Design review of a two-helix minibinder against the Ferrimonas DUF3016 domain-containing protein

The target was a DUF3016 domain-containing protein from Ferrimonas, and the binder was a 70-residue minibinder with two helices. All the structures and verdicts below were predicted by computation; nothing was measured in a laboratory, so whether any of these designs binds is unknown.

Target sequence: MRVFAWLMVLVMSPMVSAAGGDDQQWPTQDGPVTVVWQSPDDYRDVRASSGRQDRYENHVFATLGKEFQKRLQPTLAEGETLTIVVTDLDLAGDVRPSFGAAANDIRVVKSIYPPGINFQWTLKGADGKAIASDSVEIRELNFENTASKMRYQSEALHYELRMIERWVDRDLPEKLASR

Starting design: MRKTIEEARKEFLEYLEIQRKKSDFLIRLEEKGKDPDEVRELLKMLAERMKEDYRDYMKFVEEEIRRERQ

Modelled complex:
Amino acid sequence: MRVFAWLMVLVMSPMVSAAGGDDQQWPTQDGPVTVVWQSPDDYRDVRASSGRQDRYENHVFATLGKEFQKRLQPTLAEGETLTIVVTDLDLAGDVRPSFGAAANDIRVVKSIYPPGINFQWTLKGADGKAIASDSVEIRELNFENTASKMRYQSEALHYELRMIERWVDRDLPEKLASR
Amino acid sequence: MRKTIEEARKEFLEYLEIQRKKSDFLIRLEEKGKDPDEVRELLKMLAERMKEDYRDYMKFVEEEIRRERQ
């Protein structure tokens, strides 16, 4: 009854908070790739070092969601859809508190703070039936060796973008080949 | 902008919860095959970082207590 409908809305709605333009949340079903950001308060670390946390989270989820969609859409056959449910996200680095000693806190990127992401994916065929699925846990332990240090601070998400790119390029094809 | 002692305490508790989650990740690296000696080194580096941050926290608290005595 209403509990069931509320649970359906919770599952379908919470991750539509991906940002884009004027308070717009990215529709998670605007194309064949849907990315759901499940329960982001449970994520290991998406802490903003400055500004509003909710605005920062919207920026992060929109940026990474677009990367998933961009990388995955070409891998899909006509009529296929792919749903990603993100259950944990740890951005590269760690926000060091200043307790008011500085105007903003600082996100410190060091080898002890590797980025990571946990998600589940489901590939469905044109008939709507599941073809393949898997649970993925990624941690980029050597991320400083594989990421460009020449990007600007606004590109702090490049570690996370690279993490998604490598998964799509290296790991996903093997799983799909075994289906 | 001056934080109250209560605001700083809340911020530090949130910081500790994040560090707990990150240390849990480092501990689990051994389960995924990372050399136990390397894991210990990473945990030591994390602990040293946390000690520095605790000192910064206590410095703030001591300053605020001193200010309140005026």
């Amino acid at each position: 009854m209403r509990v069931f409908a509320w649970l359906m809305v919770l599952v379908m709605s919470p991750m539509v908070s991906a940002a884009g333009g004027d308070d717009q949340q990215w529709p998670t079903q605007d194309g064949p790739v849907t990315v759901v950001w499940q329960s982001p308060d449970d994520y290991r670390d998406v802490r903003a070092s400055s500004g509003r946390q909710d605005r920062y989270e919207n920026h992060v989820f929109a940026t990474l969601g677009k990367e998933f969609q961009k990388r995955l859409q070409p891998t899909l056959a006509e009529g296929e859809t792919l749903t990603i449910v993100v259950t944990d996200l740890d951005l590269a680095g760690d926000v060091r508190p200043s307790f008011g000693a500085a105007a903003n806190d600082i996100r410190v990127v060091k080898s002890i703070y590797p980025p990571g992401i946990n998600f589940q994916w489901t590939l469905k065929g044109a008939d709507g039936k599941a073809i393949a699925s898997d649970s993925v846990e990624i941690r980029e332990l050597n991320f400083e060796n594989t990421a460009s240090k020449m990007r600007y601070q606004s590109e702090a998400l490049h570690y996370e973008l690279r993490m998604i790119e490598r998964w799509v390029d290296r790991d996903l094809p093997e799983k799909l080949a075994s289906r | 902008m001056r934080k109250t002692i209560e605001e700083a305490r809340k911020e530090f508790l949130e910081y500790l919860e994040i560090q707990r989650k990150k240390s849990d990740f480092l501990i689990r690296l051994e389960e995924k095959g990372k050399d136990p000696d390397e894991v210990r080194e990473l945990l030591k580096m994390l602990a040293e970082r946390m000690k520095e941050d605790y000192r910064d926290y206590m410095k703030f608290v001591e300053e605020e207590i001193r200010r309140e005595r005026q």

In the modelled complex, the starting design laid both helices across a patch of target strands and loops. On helix 1, Lys22 sat among three target acids, Asp45, Asp90 and Asp94, with salt bridges to each. Nearby, Gln19 hydrogen-bonded to Asp94, Glu14 paired with Arg47, and Phe25 packed against Arg44, Pro114, Arg139 and Leu141. Glu11 touched Pro97 and Phe99 but lay close to Asp105, which carries the same charge. On helix 2, Leu42 and Met45 packed on Ile112, Leu46 packed on Tyr113, and Glu52, Asp53 and Asp56 all paired with Arg96. Tyr57 and Phe60 packed on Phe99, a loop residue that Lys3, Glu11 and Phe12 also reached from helix 1.

The first design carried p.Lys3Leu/p.Ala8Ile/p.Asp56Ile, and the calculation disfavored it against the starting design, which stayed the best design so far. Lys3 had packed on Phe99, Ala8 had only grazed it, and Asp56 had paired with Arg96. The new model gave no reliable placement of the binder, so no new contacts can be read. Losing the negative charge opposite Arg96 may have contributed, but the three changes came together.

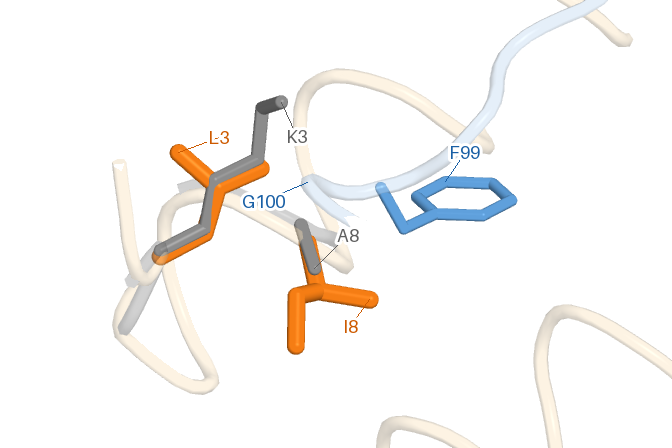
Close-up of p.Lys3Leu and p.Ala8Ile laid onto the earlier pose, with the old side chains in gray, the new ones in orange, and target residues Phe99 and Gly100 in blue. Each close-up shows one of several predicted models, with close polar atoms joined by dashes; the text goes by what most predictions agree on, which may be fewer bonds.

The next design made four changes to the starting design, all on helix 1: p.Ala8Gln/p.Ile18Gly/p.Lys22Ile/p.Leu29Phe. It was predicted to be damaging, and the starting design was kept. Ile18 had packed on Asp45 and Arg47, Leu29 on Leu141, and Lys22 had held its three acidic partners. The complex was not modelled with confidence. A likely factor is that isoleucine cannot offer the positive charge that Asp45, Asp90 and Asp94 had been paired with.

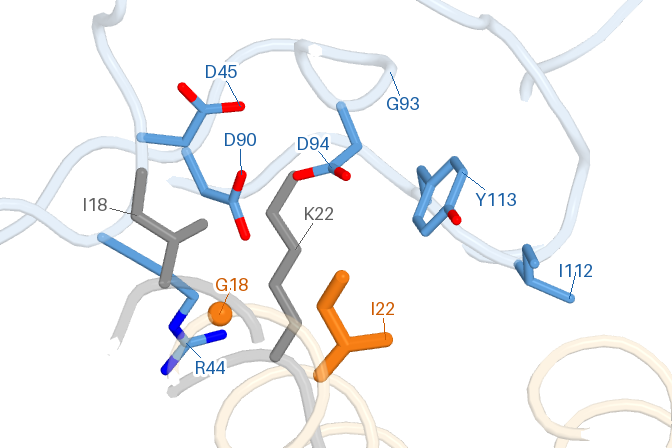
Close-up of p.Lys22Ile and p.Ile18Gly beside target residues Arg44, Asp45, Asp90, Gly93, Asp94, Ile112 and Tyr113.

Again from the starting design, p.Tyr15Arg/p.Phe25Gln/p.Arg28Thr on helix 1 were combined with p.Phe60His on helix 2. This combination was expected to reduce affinity, so the best design so far did not change. Tyr15 had packed on Pro97 and Phe60 on Phe99, while Arg28 had sat near two like charges, Arg44 and Arg139. The prediction left the binder's position unresolved. The loss of aromatic bulk at position 25 may have mattered, though the other changes cannot be ruled out.

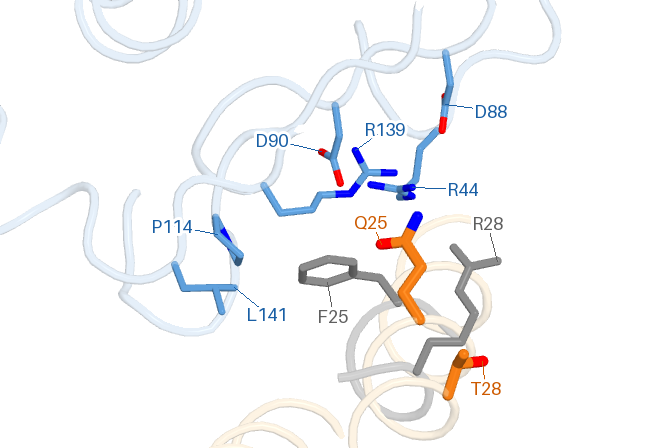
Close-up of p.Phe25Gln and p.Arg28Thr laid onto the earlier pose, near target residues Arg44, Asp88, Asp90, Pro114, Arg139 and Leu141.

Another design joined p.Lys22Glu/p.Leu26Ile on helix 1 to p.Arg49Gln/p.Tyr57Gly on helix 2. The modelled interface deteriorated relative to the starting design, which remained the reference. Leu26 had made only marginal contact with Ile112, Arg49 had packed on Lys110 despite the like charge, and Tyr57 had packed on Phe99. No trustworthy pose came out. Glutamate at position 22 would put a negative charge among three target aspartates, which probably counted against it.

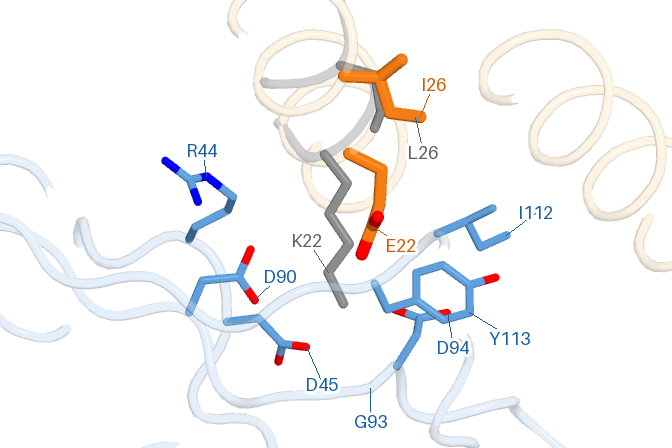
Close-up of p.Lys22Glu and p.Leu26Ile laid onto the earlier pose, near target residues Arg44, Asp45, Asp90, Gly93, Asp94, Ile112 and Tyr113.

The starting design was then given p.Glu14Arg/p.Phe25Tyr on helix 1 and p.Arg40Glu/p.Arg49Gly on helix 2. The set was predicted to be damaging and was not carried forward. Arg40 had no steady contact with the target, but Glu14 had paired with Arg47. The model again failed to fix the binding arrangement. Arginine at position 14 would replace that attraction with like charges, a plausible part of the loss. The result says little about tyrosine at position 25 by itself.

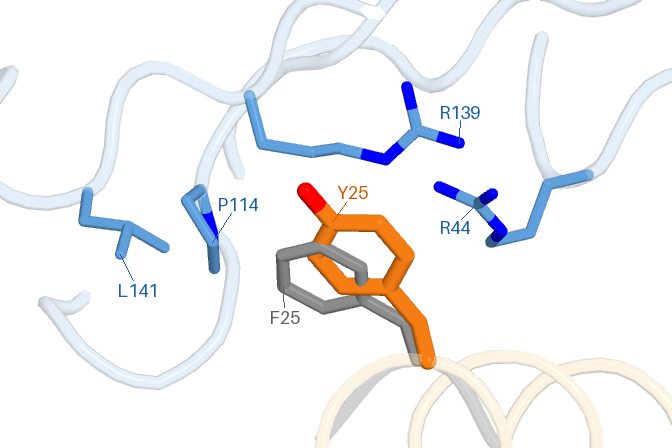
Close-up of p.Phe25Tyr laid onto the earlier pose, near target residues Arg44, Pro114, Arg139 and Leu141.

Three changes on helix 2 came next, p.Leu46Arg/p.Asp53Thr/p.Phe60His, made on the starting design. The calculation favored them by a large margin, and this became the best design so far. Arg46 kept the packing on Tyr113 and added contact with Ile112, including a hydrogen bond to its backbone. Thr53 exchanged the salt bridge with Arg96 for a hydrogen bond and also packed on Arg96, Pro97 and Phe99. His60 still packed on Phe99. The added contacts at positions 46 and 53 may explain the gain, but its shares cannot be divided among the three.

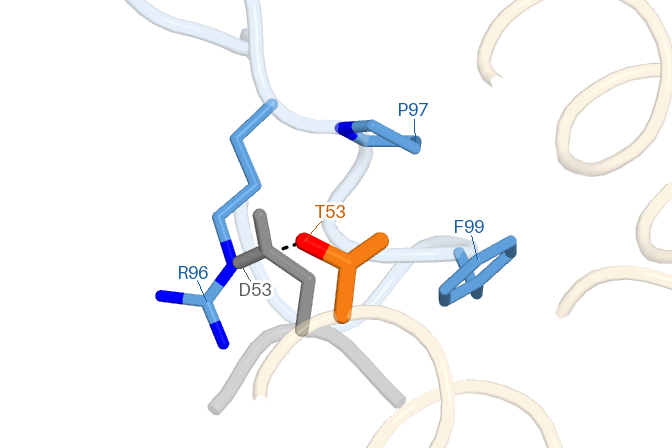
Close-up of p.Asp53Thr near target residues Arg96, Pro97 and Phe99.

A single change to that new best, p.Asp56Trp on helix 2, was expected to reduce affinity, and the design before it was retained. Asp56 had paired with Arg96 and packed on Phe99. Trp56 lost the salt bridge and only skimmed Pro97, Ser98 and Phe99, while Thr53 no longer packed on Arg96. With nothing else altered, the verdict belongs to this substitution: the larger aromatic side chain apparently did not make up for the missing charge.

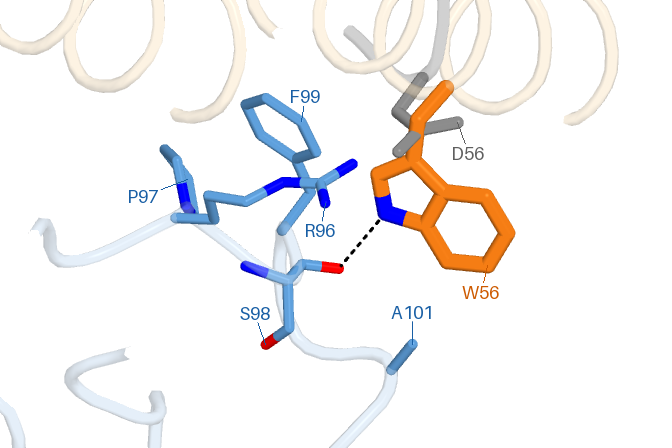
Close-up of p.Asp56Trp near target residues Arg96, Pro97, Ser98, Phe99 and Ala101.

The next four changes to the best design so far all fell on helix 1: p.Tyr15Phe/p.Gln19His/p.Lys21Phe/p.Lys22Asp. They were strongly disfavored by the calculation, and none was kept. Tyr15 had packed on Arg96 and Pro97, Gln19 had hydrogen-bonded to Asp94, and Lys21 had hydrogen-bonded to the backbone of Asp41 and Tyr43. The predicted complex had no dependable geometry. Aspartate at position 22 would face the acidic cluster with the same charge, a probable contributor.

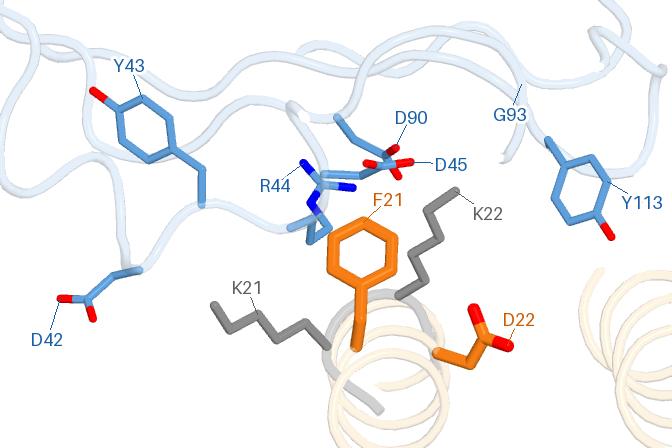
Close-up of p.Lys22Asp and p.Lys21Phe laid onto the earlier pose, near target residues Asp42, Tyr43, Arg44, Asp45, Asp90, Gly93 and Tyr113.

At the binder's N-terminal loop, p.Met1Ser was tested alone on the same parent. It was predicted to be damaging, so Met1 stayed. The backbone of Met1 had hydrogen-bonded to the backbone of Gly100; with Ser1 that bond was gone and only slight contact remained. Lys21 also lost its hydrogen bond to Asp41. Why a side-chain swap should cost a backbone bond is not clear from the contacts.

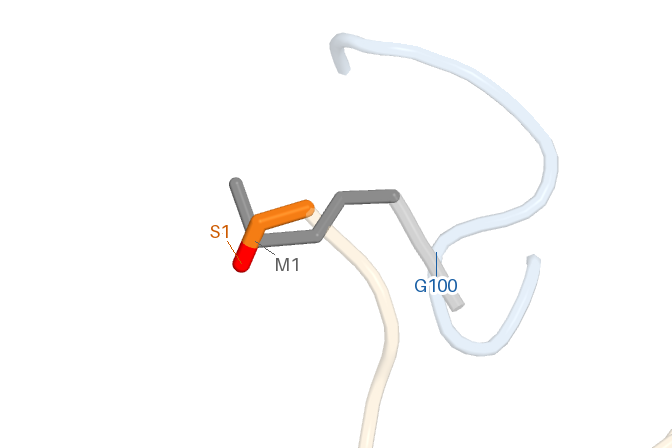
Close-up of p.Met1Ser near target residue Gly100.

Back on the best design so far, p.Gln19Leu/p.Arg28Val on helix 1 were combined with p.Glu38Asp/p.His60Leu on helix 2. The modelled interface deteriorated sharply, and the parent was kept. Gln19 had held Asp94, Arg28 had brushed Glu137, Glu38 had packed on Leu141 and His60 on Phe99. No firm pose was obtained. Leucine at position 19 cannot hydrogen-bond to Asp94 through its side chain, which may be one reason among several.

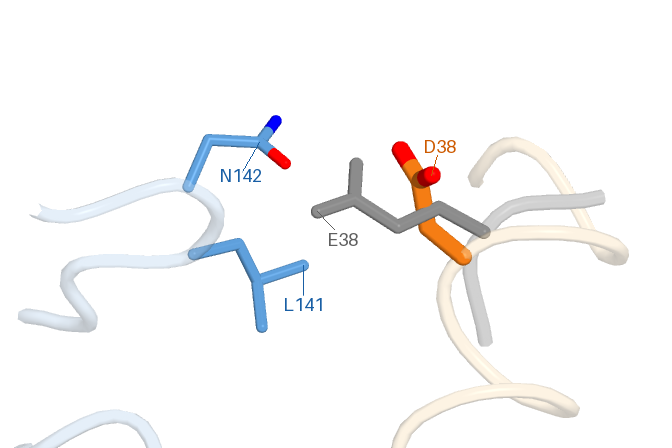
Close-up of p.Glu38Asp laid onto the earlier pose, near target residues Leu141 and Asn142.

Next came p.Lys21Arg/p.Phe25Arg on helix 1 with p.Arg46Leu/p.His60Phe on helix 2, the last two restoring the starting residues. This design was predicted to be far worse than its parent and was dropped. Arg21 kept the backbone hydrogen bonds to Asp41 and Tyr43, and Phe60 still packed on Phe99. Leu46 lost its contacts with Ile112. Arg25 gained salt bridges with Asp88 and Glu137 but also sat near Arg44 and Arg139, and that like-charge crowding may have outweighed the gain.

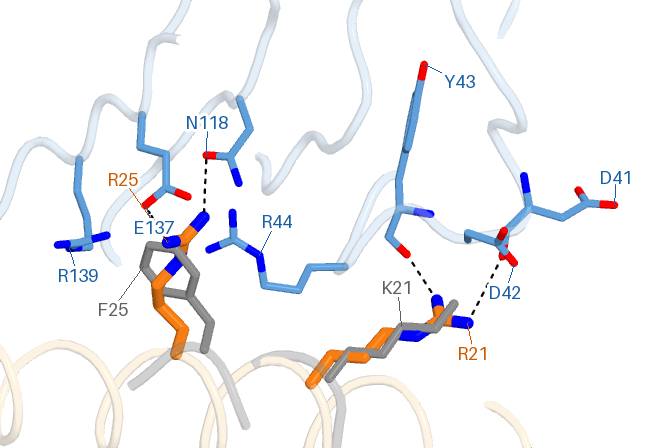
Close-up of p.Phe25Arg and p.Lys21Arg near target residues Asp41, Asp42, Tyr43, Arg44, Asn118, Glu137 and Arg139.

The best design so far then received p.Gln19Asp on helix 1 and p.Leu42Glu/p.Arg49Lys on helix 2. Together they were expected to reduce affinity greatly, and the parent stood. Gln19 had hydrogen-bonded to Asp94, Leu42 had packed on Ile112, and Arg49 had hydrogen-bonded to Tyr113. The model could not place this variant securely. One likely difficulty is the charge that glutamate would bring to the greasy contact with Ile112.

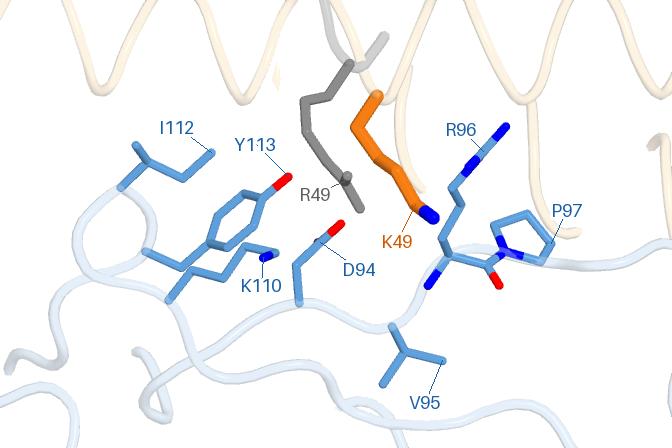
Close-up of p.Arg49Lys laid onto the earlier pose, near target residues Asp94, Val95, Arg96, Pro97, Lys110, Ile112 and Tyr113.

On helix 1, p.Glu11Lys was made alone. It was predicted to be advantageous and became the new best design so far. Glu11 had packed only on Phe99 in the parent. Lys11 packed on Pro97, Phe99 and Asp105, formed a salt bridge with Asp105 and hydrogen-bonded to the backbone of Ser98. The binder shifted somewhat, and Arg46 gained a salt bridge with Asp94. Placing a positive charge beside Asp105 is the simplest explanation for the improvement.

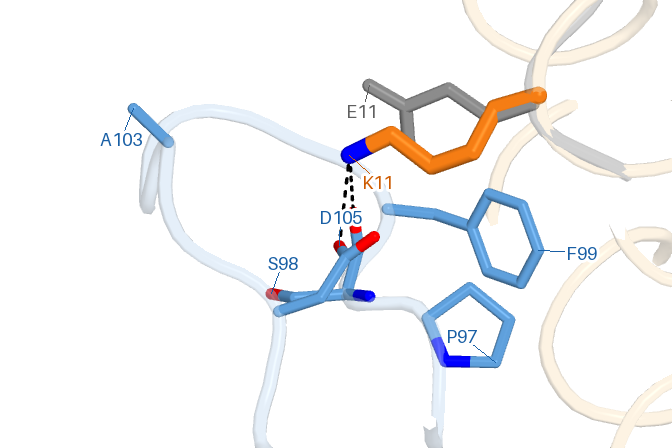
Close-up of p.Glu11Lys, with the old binder laid onto the new pose, near target residues Pro97, Ser98, Phe99, Ala103 and Asp105.

With Lys11 in place, p.Arg2Tyr/p.Leu13Gly/p.Gln19Met were introduced on helix 1. The calculation disfavored the set heavily, and it went no further. Positions 2 and 13 had no steady target contact before or after. Met19 packed on Asp94 and Tyr113 but lost the hydrogen bond to Asp94, and the pose moved, costing Lys11 its packing on Asp105. The lost polar contact at position 19 may have hurt, but the three effects cannot be separated.

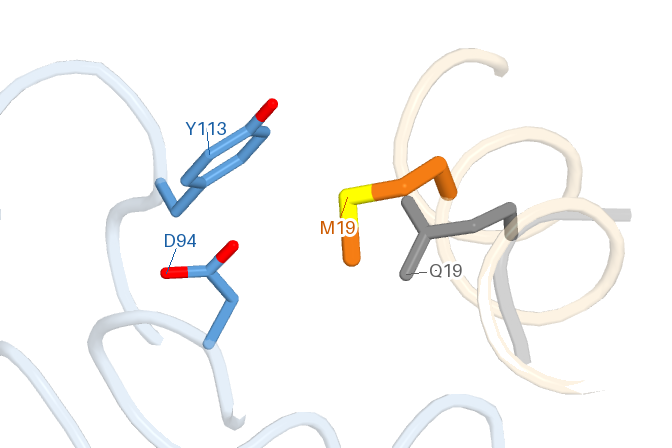
Close-up of p.Gln19Met near target residues Asp94 and Tyr113.

The change p.Phe25Lys, on helix 1, was then tried alone on the best design so far. It was predicted to be severely damaging, and Phe25 was retained. Phe25 had packed on Arg44 and Arg139. Lys25 kept contact with Arg44 and gained a salt bridge with Asp88, but no longer packed on Arg139, and Arg46 lost its salt bridge with Asp94. A positive chain beside Arg44 was probably a poorer fit than an aromatic ring.

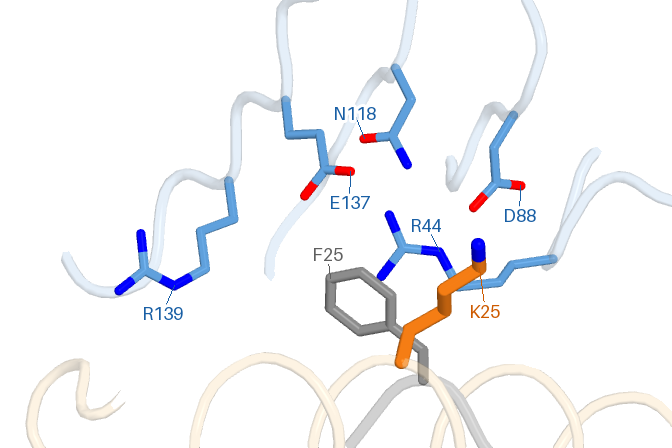
Close-up of p.Phe25Lys near target residues Arg44, Asp88, Asn118, Glu137 and Arg139.

Finally, p.Ile18Thr/p.Phe25Tyr on helix 1, p.Asp35Glu in the loop between the helices and p.Met45His on helix 2 were made together on the Lys11 design. The modelled interface improved, and all four changes were carried forward. Thr18 kept the packing on Asp45 and Arg47. Tyr25 stayed on Arg44 and added packing and a hydrogen bond to Glu137. Glu35 gained a salt bridge with Arg139, and His45 packed on Ile112 and Tyr113 and hydrogen-bonded to Tyr113. New polar contacts around retained packing may account for the gain, though no single change can claim it.

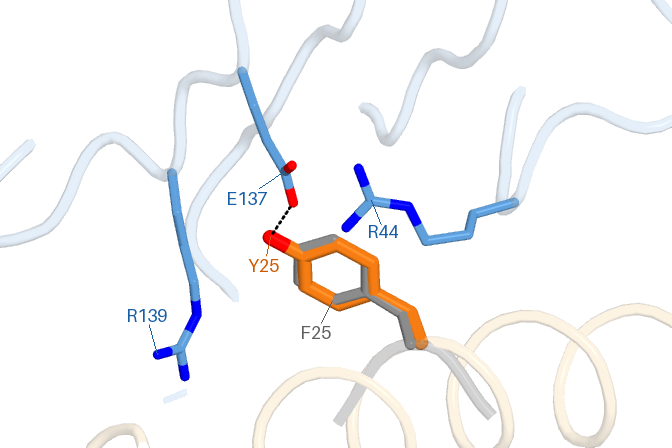
Close-up of p.Phe25Tyr near target residues Arg44, Glu137 and Arg139.

That last design was the overall best, predicted to be far better than the starting design, with a confidently modelled interface.

Final design: MRKTIEEARKKFLEYLETQRKKSDYLIRLEEKGKEPDEVRELLKHRAERMKETYRDYMKHVEEEIRRERQ

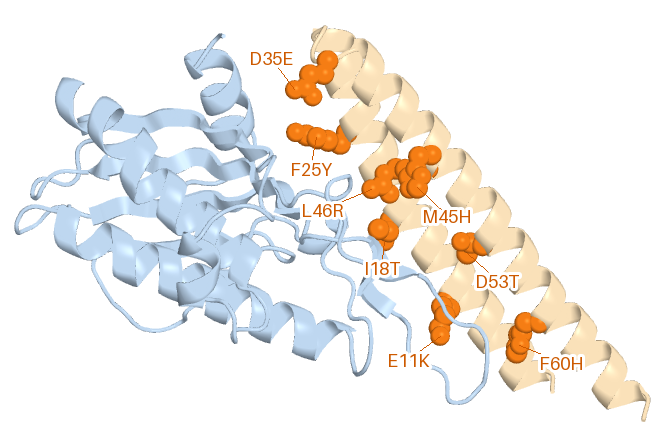
The whole final complex, with the target in pale blue, the binder in pale orange, and the side chains that differ from the starting design as orange spheres.

Taken together, the predictions favor a binder that matches this target's charges while keeping its hydrophobic contacts. The clearest lesson is at position 11, where lysine alone improved on glutamate beside Asp105. Position 22 appears to need a positive side chain for Asp45, Asp90 and Asp94; isoleucine, glutamate and aspartate all appeared in disfavored designs, though never alone. Position 19 seems to suit glutamine, a neutral polar partner for Asp94, since histidine, leucine, aspartate and methionine all fared worse, again always in company.

Position 25 favors an aromatic side chain next to Arg44. Lysine alone was strongly disfavored there, and arginine and glutamine failed in combinations. Tyrosine appeared in one disfavored set and in the final design, so its advantage over phenylalanine is unproven.

On helix 2, Leu42, His45 and Arg46 cover Ile112 and Tyr113 with a mix of greasy and polar contacts, while Thr53, Asp56, Tyr57 and His60 gather around Phe99. Asp56 is best not replaced by tryptophan, which was disfavored by itself. Arginine at 46, threonine at 53 and histidine at 60 arrived together, so their separate worth remains open, as does that of Thr18, Glu35 and His45. The predictions also favor keeping Met1, for reasons the contacts do not settle. The main things to avoid are negative charge facing the target's aspartates, extra positive charge beside Arg44, and the loss of packing around Phe99 and Ile112.